The target is the plasmid maintenance system killer protein from the Terrabacteria group.

Target sequence: MIRSFGSKDTERIWHEQYVKRVDRTVQRATLRKLELIHAAKDVEDLRIPPGNRLERLAGDRRGQHSIRVNAQWRLCFVWRDGGVEDVELVDYH

Starting nanobody, numbered sequentially along the chain: QLQLVESGGGLVQAGGSMRLSCAASRNDDDLLMGWHRQAPGKQRELVAKIGPGYIYYADSVKGRFTISRDNTKNTVYLQMNSLKVEDTAVYYCAAFAVSENVKYWGQGTQVTVSS

All structures here are computed models of the binder with its target, and the binding outcomes drawn from them are predictions, not measurements.

The first mutant carries Y56Q in the binder's CDR2 and is predicted to bind more weakly than its parent, the starting design. In the parent, Y56 rests against target H15. With glutamine there, the binder cannot be placed reliably, so there are no new contacts to inspect. A flat aromatic ring probably suits the histidine better than a flexible polar side chain does, and Y56 stays.

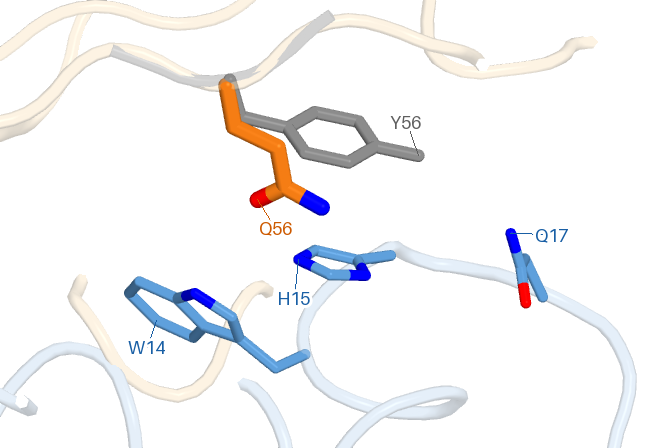
Y56Q is overlaid on the parent's pose near target W14, H15 and Q17, with the old side chain in gray, the new one in orange and target residues in blue. Each close-up shows one of several predicted models, with close polar atoms joined by dashes; some don't hold up in repeat predictions, and the text doesn't count them.

Combining G53W with Y56T, both in CDR2, also reduces predicted binding. Binder G53 only grazes target M1 in the parent, and the mutant's pose is uncertain. Tryptophan may be too bulky for a site that held glycine, while threonine removes the ring that lay against target H15. Either change could be responsible.

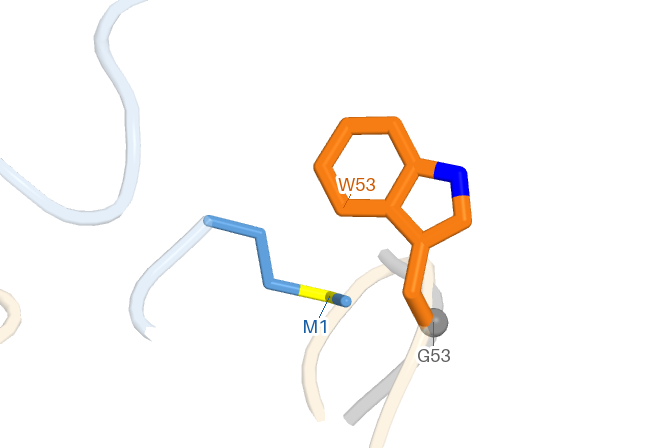
G53W is shown near target M1, with the mutant laid onto the parent's pose.

The CDR2 mutant G51S is predicted to bind far more tightly. Glycine makes no lasting contact with the target, whereas serine forms a hydrogen bond to target H38. Nearby, binder K49 gains packing against target W14. A small hydroxyl-bearing side chain seems able to reach the histidine without crowding its neighbors, and replacing glycine may also steady the loop. This mutant becomes the parent.

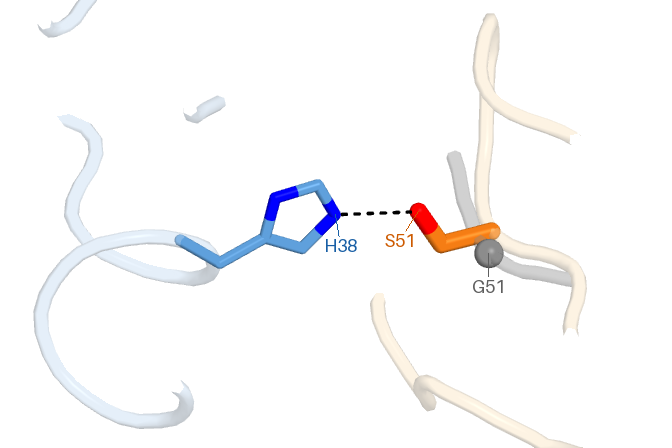
G51S is shown beside target H38.

On this new parent, Y54L in CDR2 is predicted to be severely damaging. The tyrosine lies against target W14 and H38 and also hydrogen bonds to W14. Leucine keeps only the packing on H38. It is hydrophobic but has neither a flat ring nor a hydroxyl, which suggests that nonpolar bulk alone is not enough at this position.

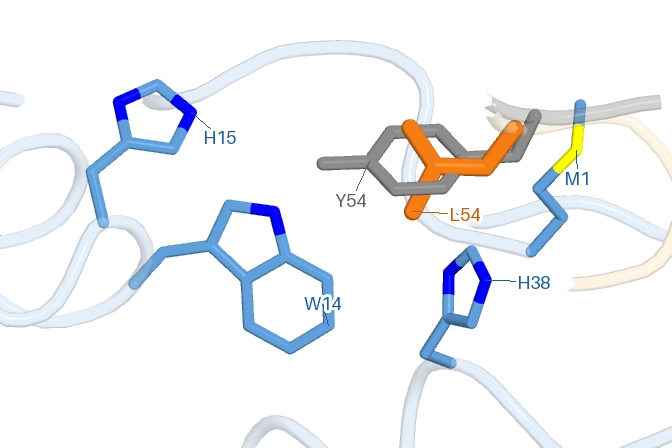
Y54L is shown with target M1, W14, H15 and H38.

A mutant with both G53N and Y54H is expected to be a much weaker binder. No dependable pose emerges to show what becomes of the tyrosine's contacts with target W14 and H38. Histidine is aromatic and can hydrogen bond, but it is shorter and may not reach the same partner. Asparagine could also disturb the CDR2 turn near target M1, and the two effects cannot be separated.

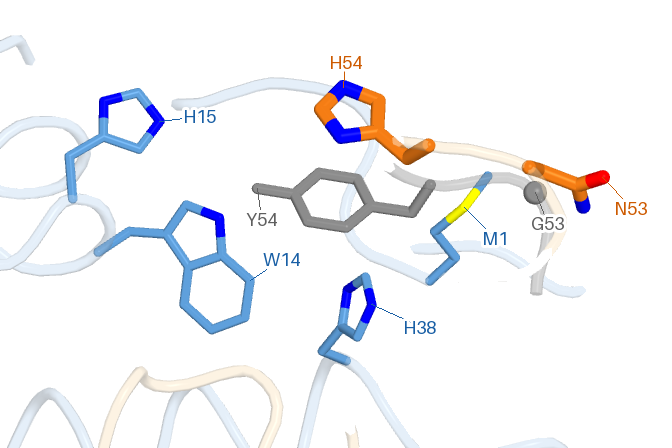
Y54H and G53N are overlaid on the parent's pose, with target M1, W14, H15 and H38.

Predicted binding is also greatly reduced when L32Q in CDR1 accompanies Y54L. Binder L32 packs against target W14 and H38, while its replacement instead hydrogen bonds to the backbone of target E35. Binder P52 gains a backbone hydrogen bond to target H38. This time L54 touches both target rings, but it still cannot hydrogen bond to W14. Y54L was already very costly alone, so the effect of L32Q is unclear, except that the new polar contacts do not rescue the design.

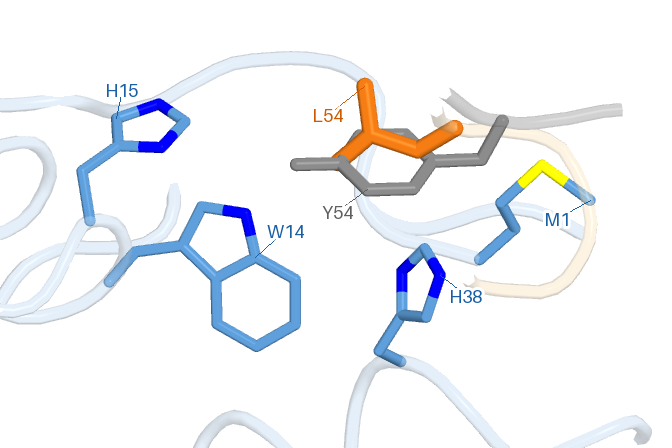
Y54L in the double mutant is shown with target M1, W14, H15 and H38.

Making Y56M in CDR2 together with F96N in CDR3 is predicted to be highly damaging. In the parent, Y56 covers target H15 and F96 lies against target E35 and L36. The mutant's placement is too uncertain to interpret. Removing aromatic rings from separate parts of the interface plausibly loosens both, though the loss cannot be assigned to either mutation.

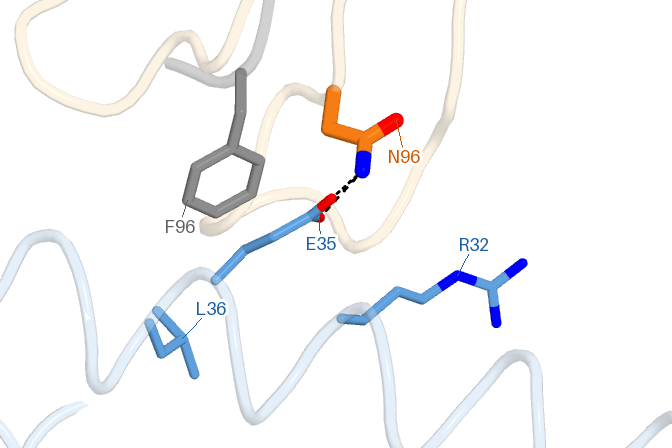
F96N is shown with target R32, E35 and L36.

With the neighboring CDR3 mutations A97V and V98A, predicted binding is improved. Position 97 has no persistent target contact before or after. V98 packs against target A39, whereas the smaller A98 only brushes target L36 and A39, so the contacts do not explain the gain. Moving the branched side chain back by one position might help the loop settle, but neither change is tested alone. Both are carried forward with G51S as the new parent.

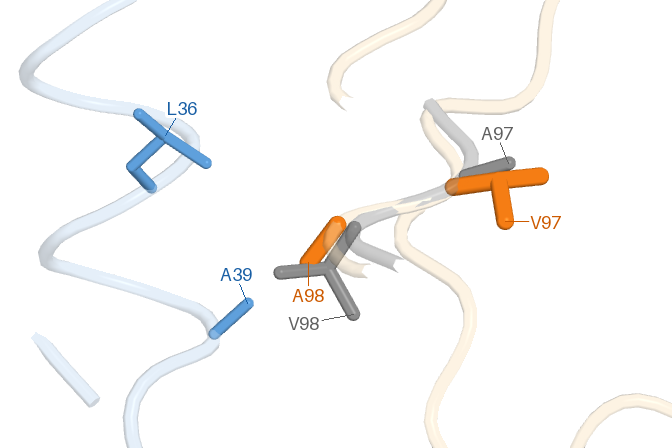
V98A and A97V are shown with target L36 and A39.

D30S in CDR1 leaves predicted binding essentially unchanged. The aspartate forms a salt bridge with target K41, and serine has no regular contact to replace it. Salt bridges exposed to water often contribute little, because both charges are well solvated when apart, and that may be the case here. With no gain from the mutation, the parent keeps D30.

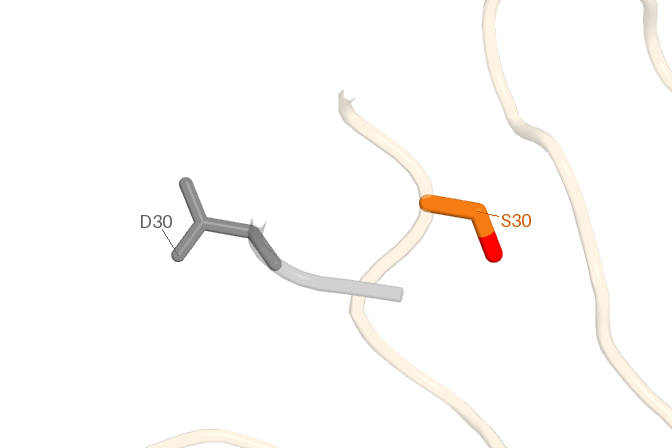
D30S is shown with the parent laid onto the mutant's pose and no target residue close enough to draw.

The CDR2 mutant K49I is expected to be a weaker binder. Lysine both packs against target W14 and donates a hydrogen bond to its backbone. Isoleucine preserves the packing but has no side-chain donor, and a new contact between binder L32 and target E35 does not make up the difference. The polar tip of the lysine therefore appears to matter.

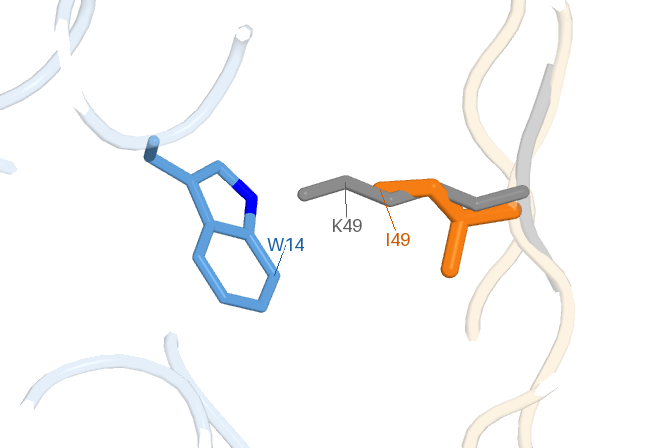
K49I is shown beside target W14.

Changing the CDR2 serine with S51N reduces predicted binding. Asparagine still hydrogen bonds to target H38, but binder Y54 loses its contact with target M1. The larger amide may need more room to make the bond, nudging the loop out of place. A mutant can thus keep the same hydrogen-bond partner and still fit less well overall.

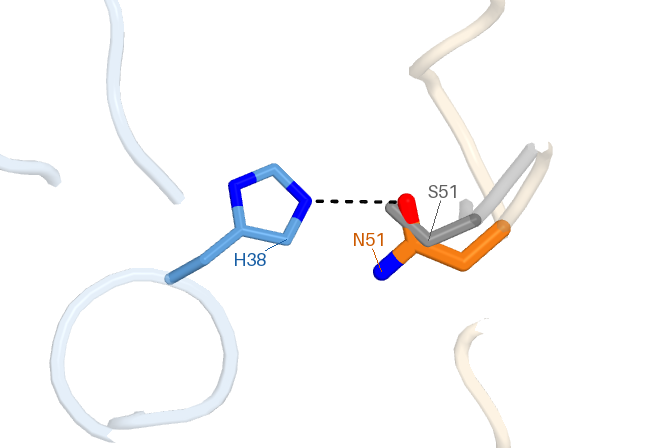
S51N is shown beside target H38.

A mutant carrying A98V and K103H in CDR3 is predicted to bind more weakly. Valine regains its packing on target A39. Binder K103 forms salt bridges with target E16 and E35, and histidine trades these for a hydrogen bond to E35 and packing on target R32 and E35. Binder L32 also loses touch with target H38, as does binder F96 with target R32. A mostly neutral histidine is probably a poorer partner for the glutamates, although the restored valine may share the blame.

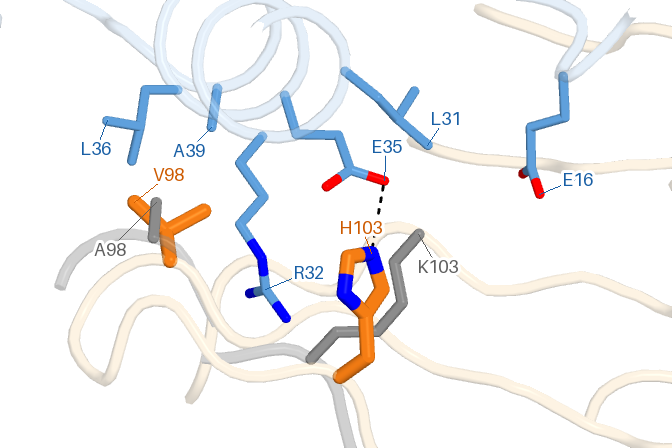
K103H and A98V are shown with target E16, L31, R32, E35, L36 and A39.

The CDR3 pair F96L and V102N is predicted to be damaging. In the parent, F96 spans target R32, E35 and L36, but leucine reaches only E35. Position 102 makes just a glancing contact with target R32, whether it is valine or asparagine. The visible loss is at position 96, though this mutant alone cannot establish the cause.

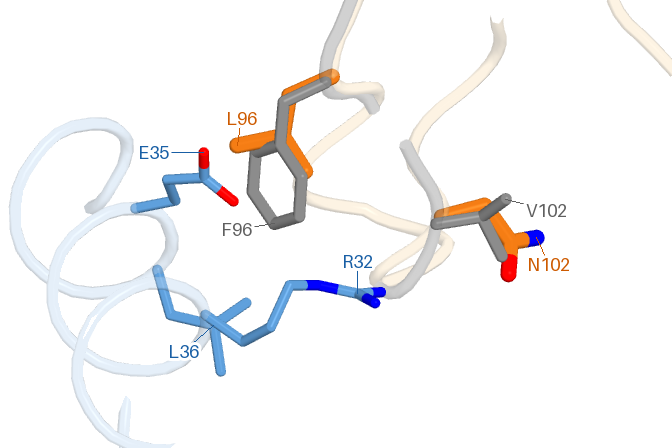
F96L and V102N are shown with target R32, E35 and L36.

With D30Y in CDR1 and S51L in CDR2, the design is expected to be a far weaker binder. The modeled complex is unreliable, so only the chemistry offers guidance. Tyrosine cannot form the salt bridge with target K41, and the leucine side chain cannot hydrogen bond to target H38. Since D30S was tolerated and S51N was not, the leucine is the likelier culprit, but a bulky ring at position 30 may have its own cost.

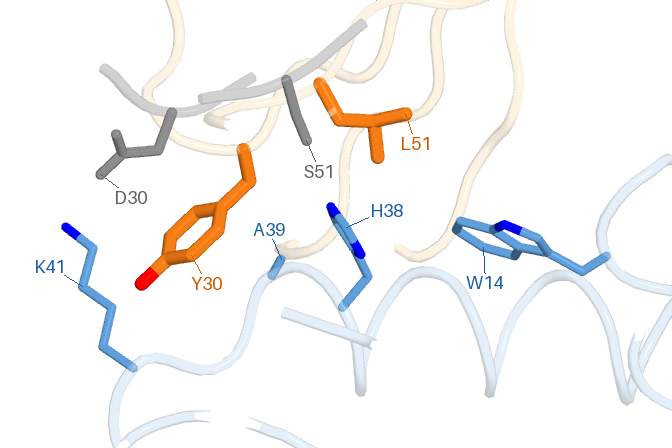
S51L and D30Y are shown with target W14, H38, A39 and K41.

Predicted binding is sharply reduced by Y54W in CDR2 together with F96L in CDR3. Tryptophan keeps the tyrosine's packing on target M1, W14 and H38 but loses the hydrogen bond to W14, and L96 again touches only target E35. Elsewhere, binder K49 gains a salt bridge with target E16, while binder L32 loses contact with target H38. Both mutations give something up, so this result does not show how tryptophan would fare alone.

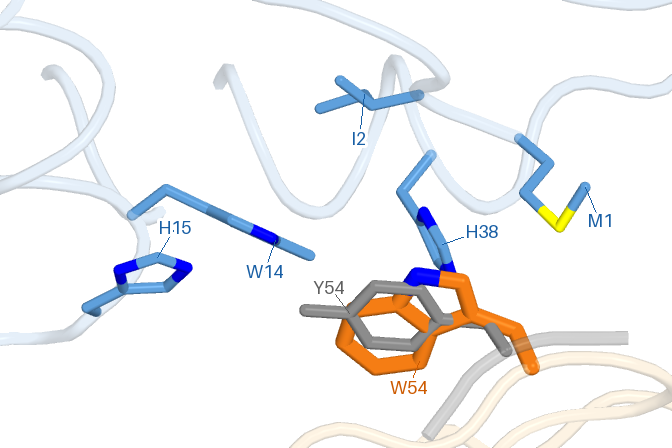
Y54W is shown with target M1, I2, W14, H15 and H38.

The single CDR3 mutant F96Q is predicted to bind much more weakly. Glutamine stays against target E35 but loses target R32 and L36. The effect spreads, as binder L32 no longer packs on target H38, nor binder N101 on target L36. The broad phenylalanine ring probably suits this helix because it can cover both the leucine and the hydrocarbon stems of the charged residues, which a narrower polar side chain does poorly.

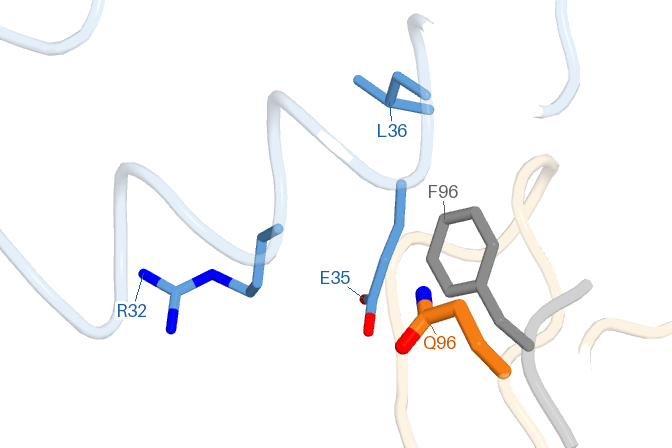
F96Q is shown with target R32, E35 and L36.

D30T in CDR1 is predicted to be tolerated, with no clear gain or loss. Like serine, threonine gives up the salt bridge to target K41 and finds no stable partner. The agreement between these substitutions strengthens the inference that this bridge adds little. The parent is retained.

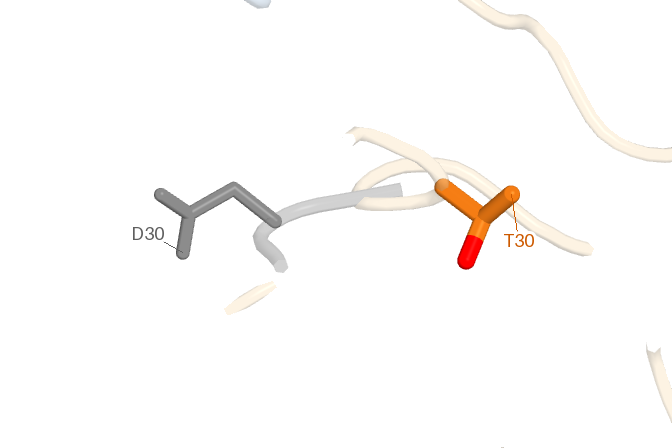
D30T is shown with the parent overlaid on the mutant's pose and no target residue near enough to draw.

On its own, F96L in CDR3 greatly reduces predicted binding. As with glutamine, contact with target R32 and L36 disappears and only that with E35 remains. Leucine is nonpolar, so the position seems to need the size and shape of the ring as well as its hydrophobicity. This mutation could suffice to explain the large loss when it was paired with Y54W. The loss was milder alongside V102N, which hints at some compensation, but the contacts do not show how.

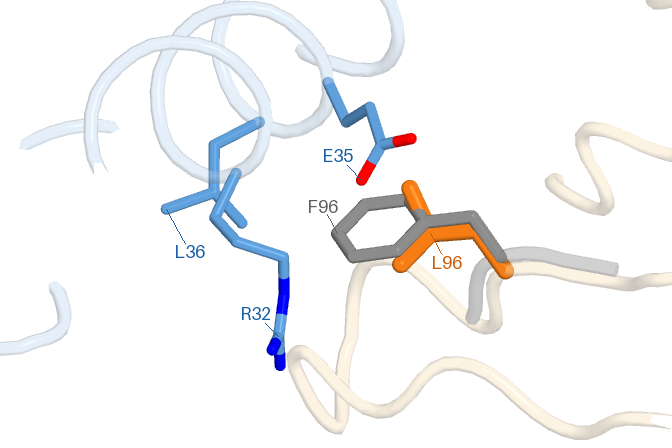
F96L alone is shown with target R32, E35 and L36.

The best design in the series carries G51S, A97V and V98A. It has a confidently modeled interface and is predicted to bind far more tightly than the starting design.

Its sequence is: QLQLVESGGGLVQAGGSMRLSCAASRNDDDLLMGWHRQAPGKQRELVAKISPGYIYYADSVKGRFTISRDNTKNTVYLQMNSLKVEDTAVYYCAAFVASENVKYWGQGTQVTVSS

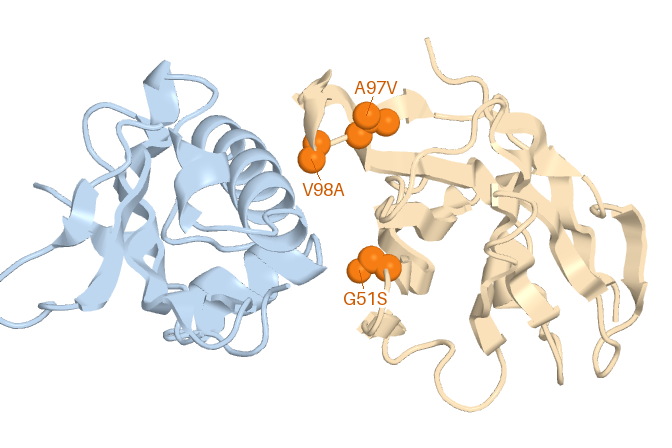
The whole final complex is shown with the target in pale blue, the binder in pale orange and the side chains that differ from the start as orange spheres.

The predictions favor a binder that meets this target with aromatic rings supported by well-placed polar groups. In CDR2, they favor tyrosine at 54, packing on target M1, W14 and H38 and hydrogen bonding to W14, and tyrosine at 56 against target H15. Position 51 does best with a small hydrogen-bonding serine facing target H38, and position 49 with a lysine that reaches the backbone of target W14.

In CDR3, they favor phenylalanine at 96 across target R32, E35 and L36, valine at 97 paired with alanine at 98, and probably a positive charge at 103 for target E16 and E35. Binder framework residues H36 and L46 contact the target's H15 and E16 patch, and binder N101 contacts target R32 and L36, but these positions are never varied. Binder L32, against target H38, is never varied alone.

The changes to avoid are replacing the interface rings with smaller or more flexible side chains, enlarging position 51 or returning it to glycine, and giving up the hydrogen bonds to target W14 for packing alone. Binder position 30 is more forgiving, accepting serine or threonine with little change in predicted binding.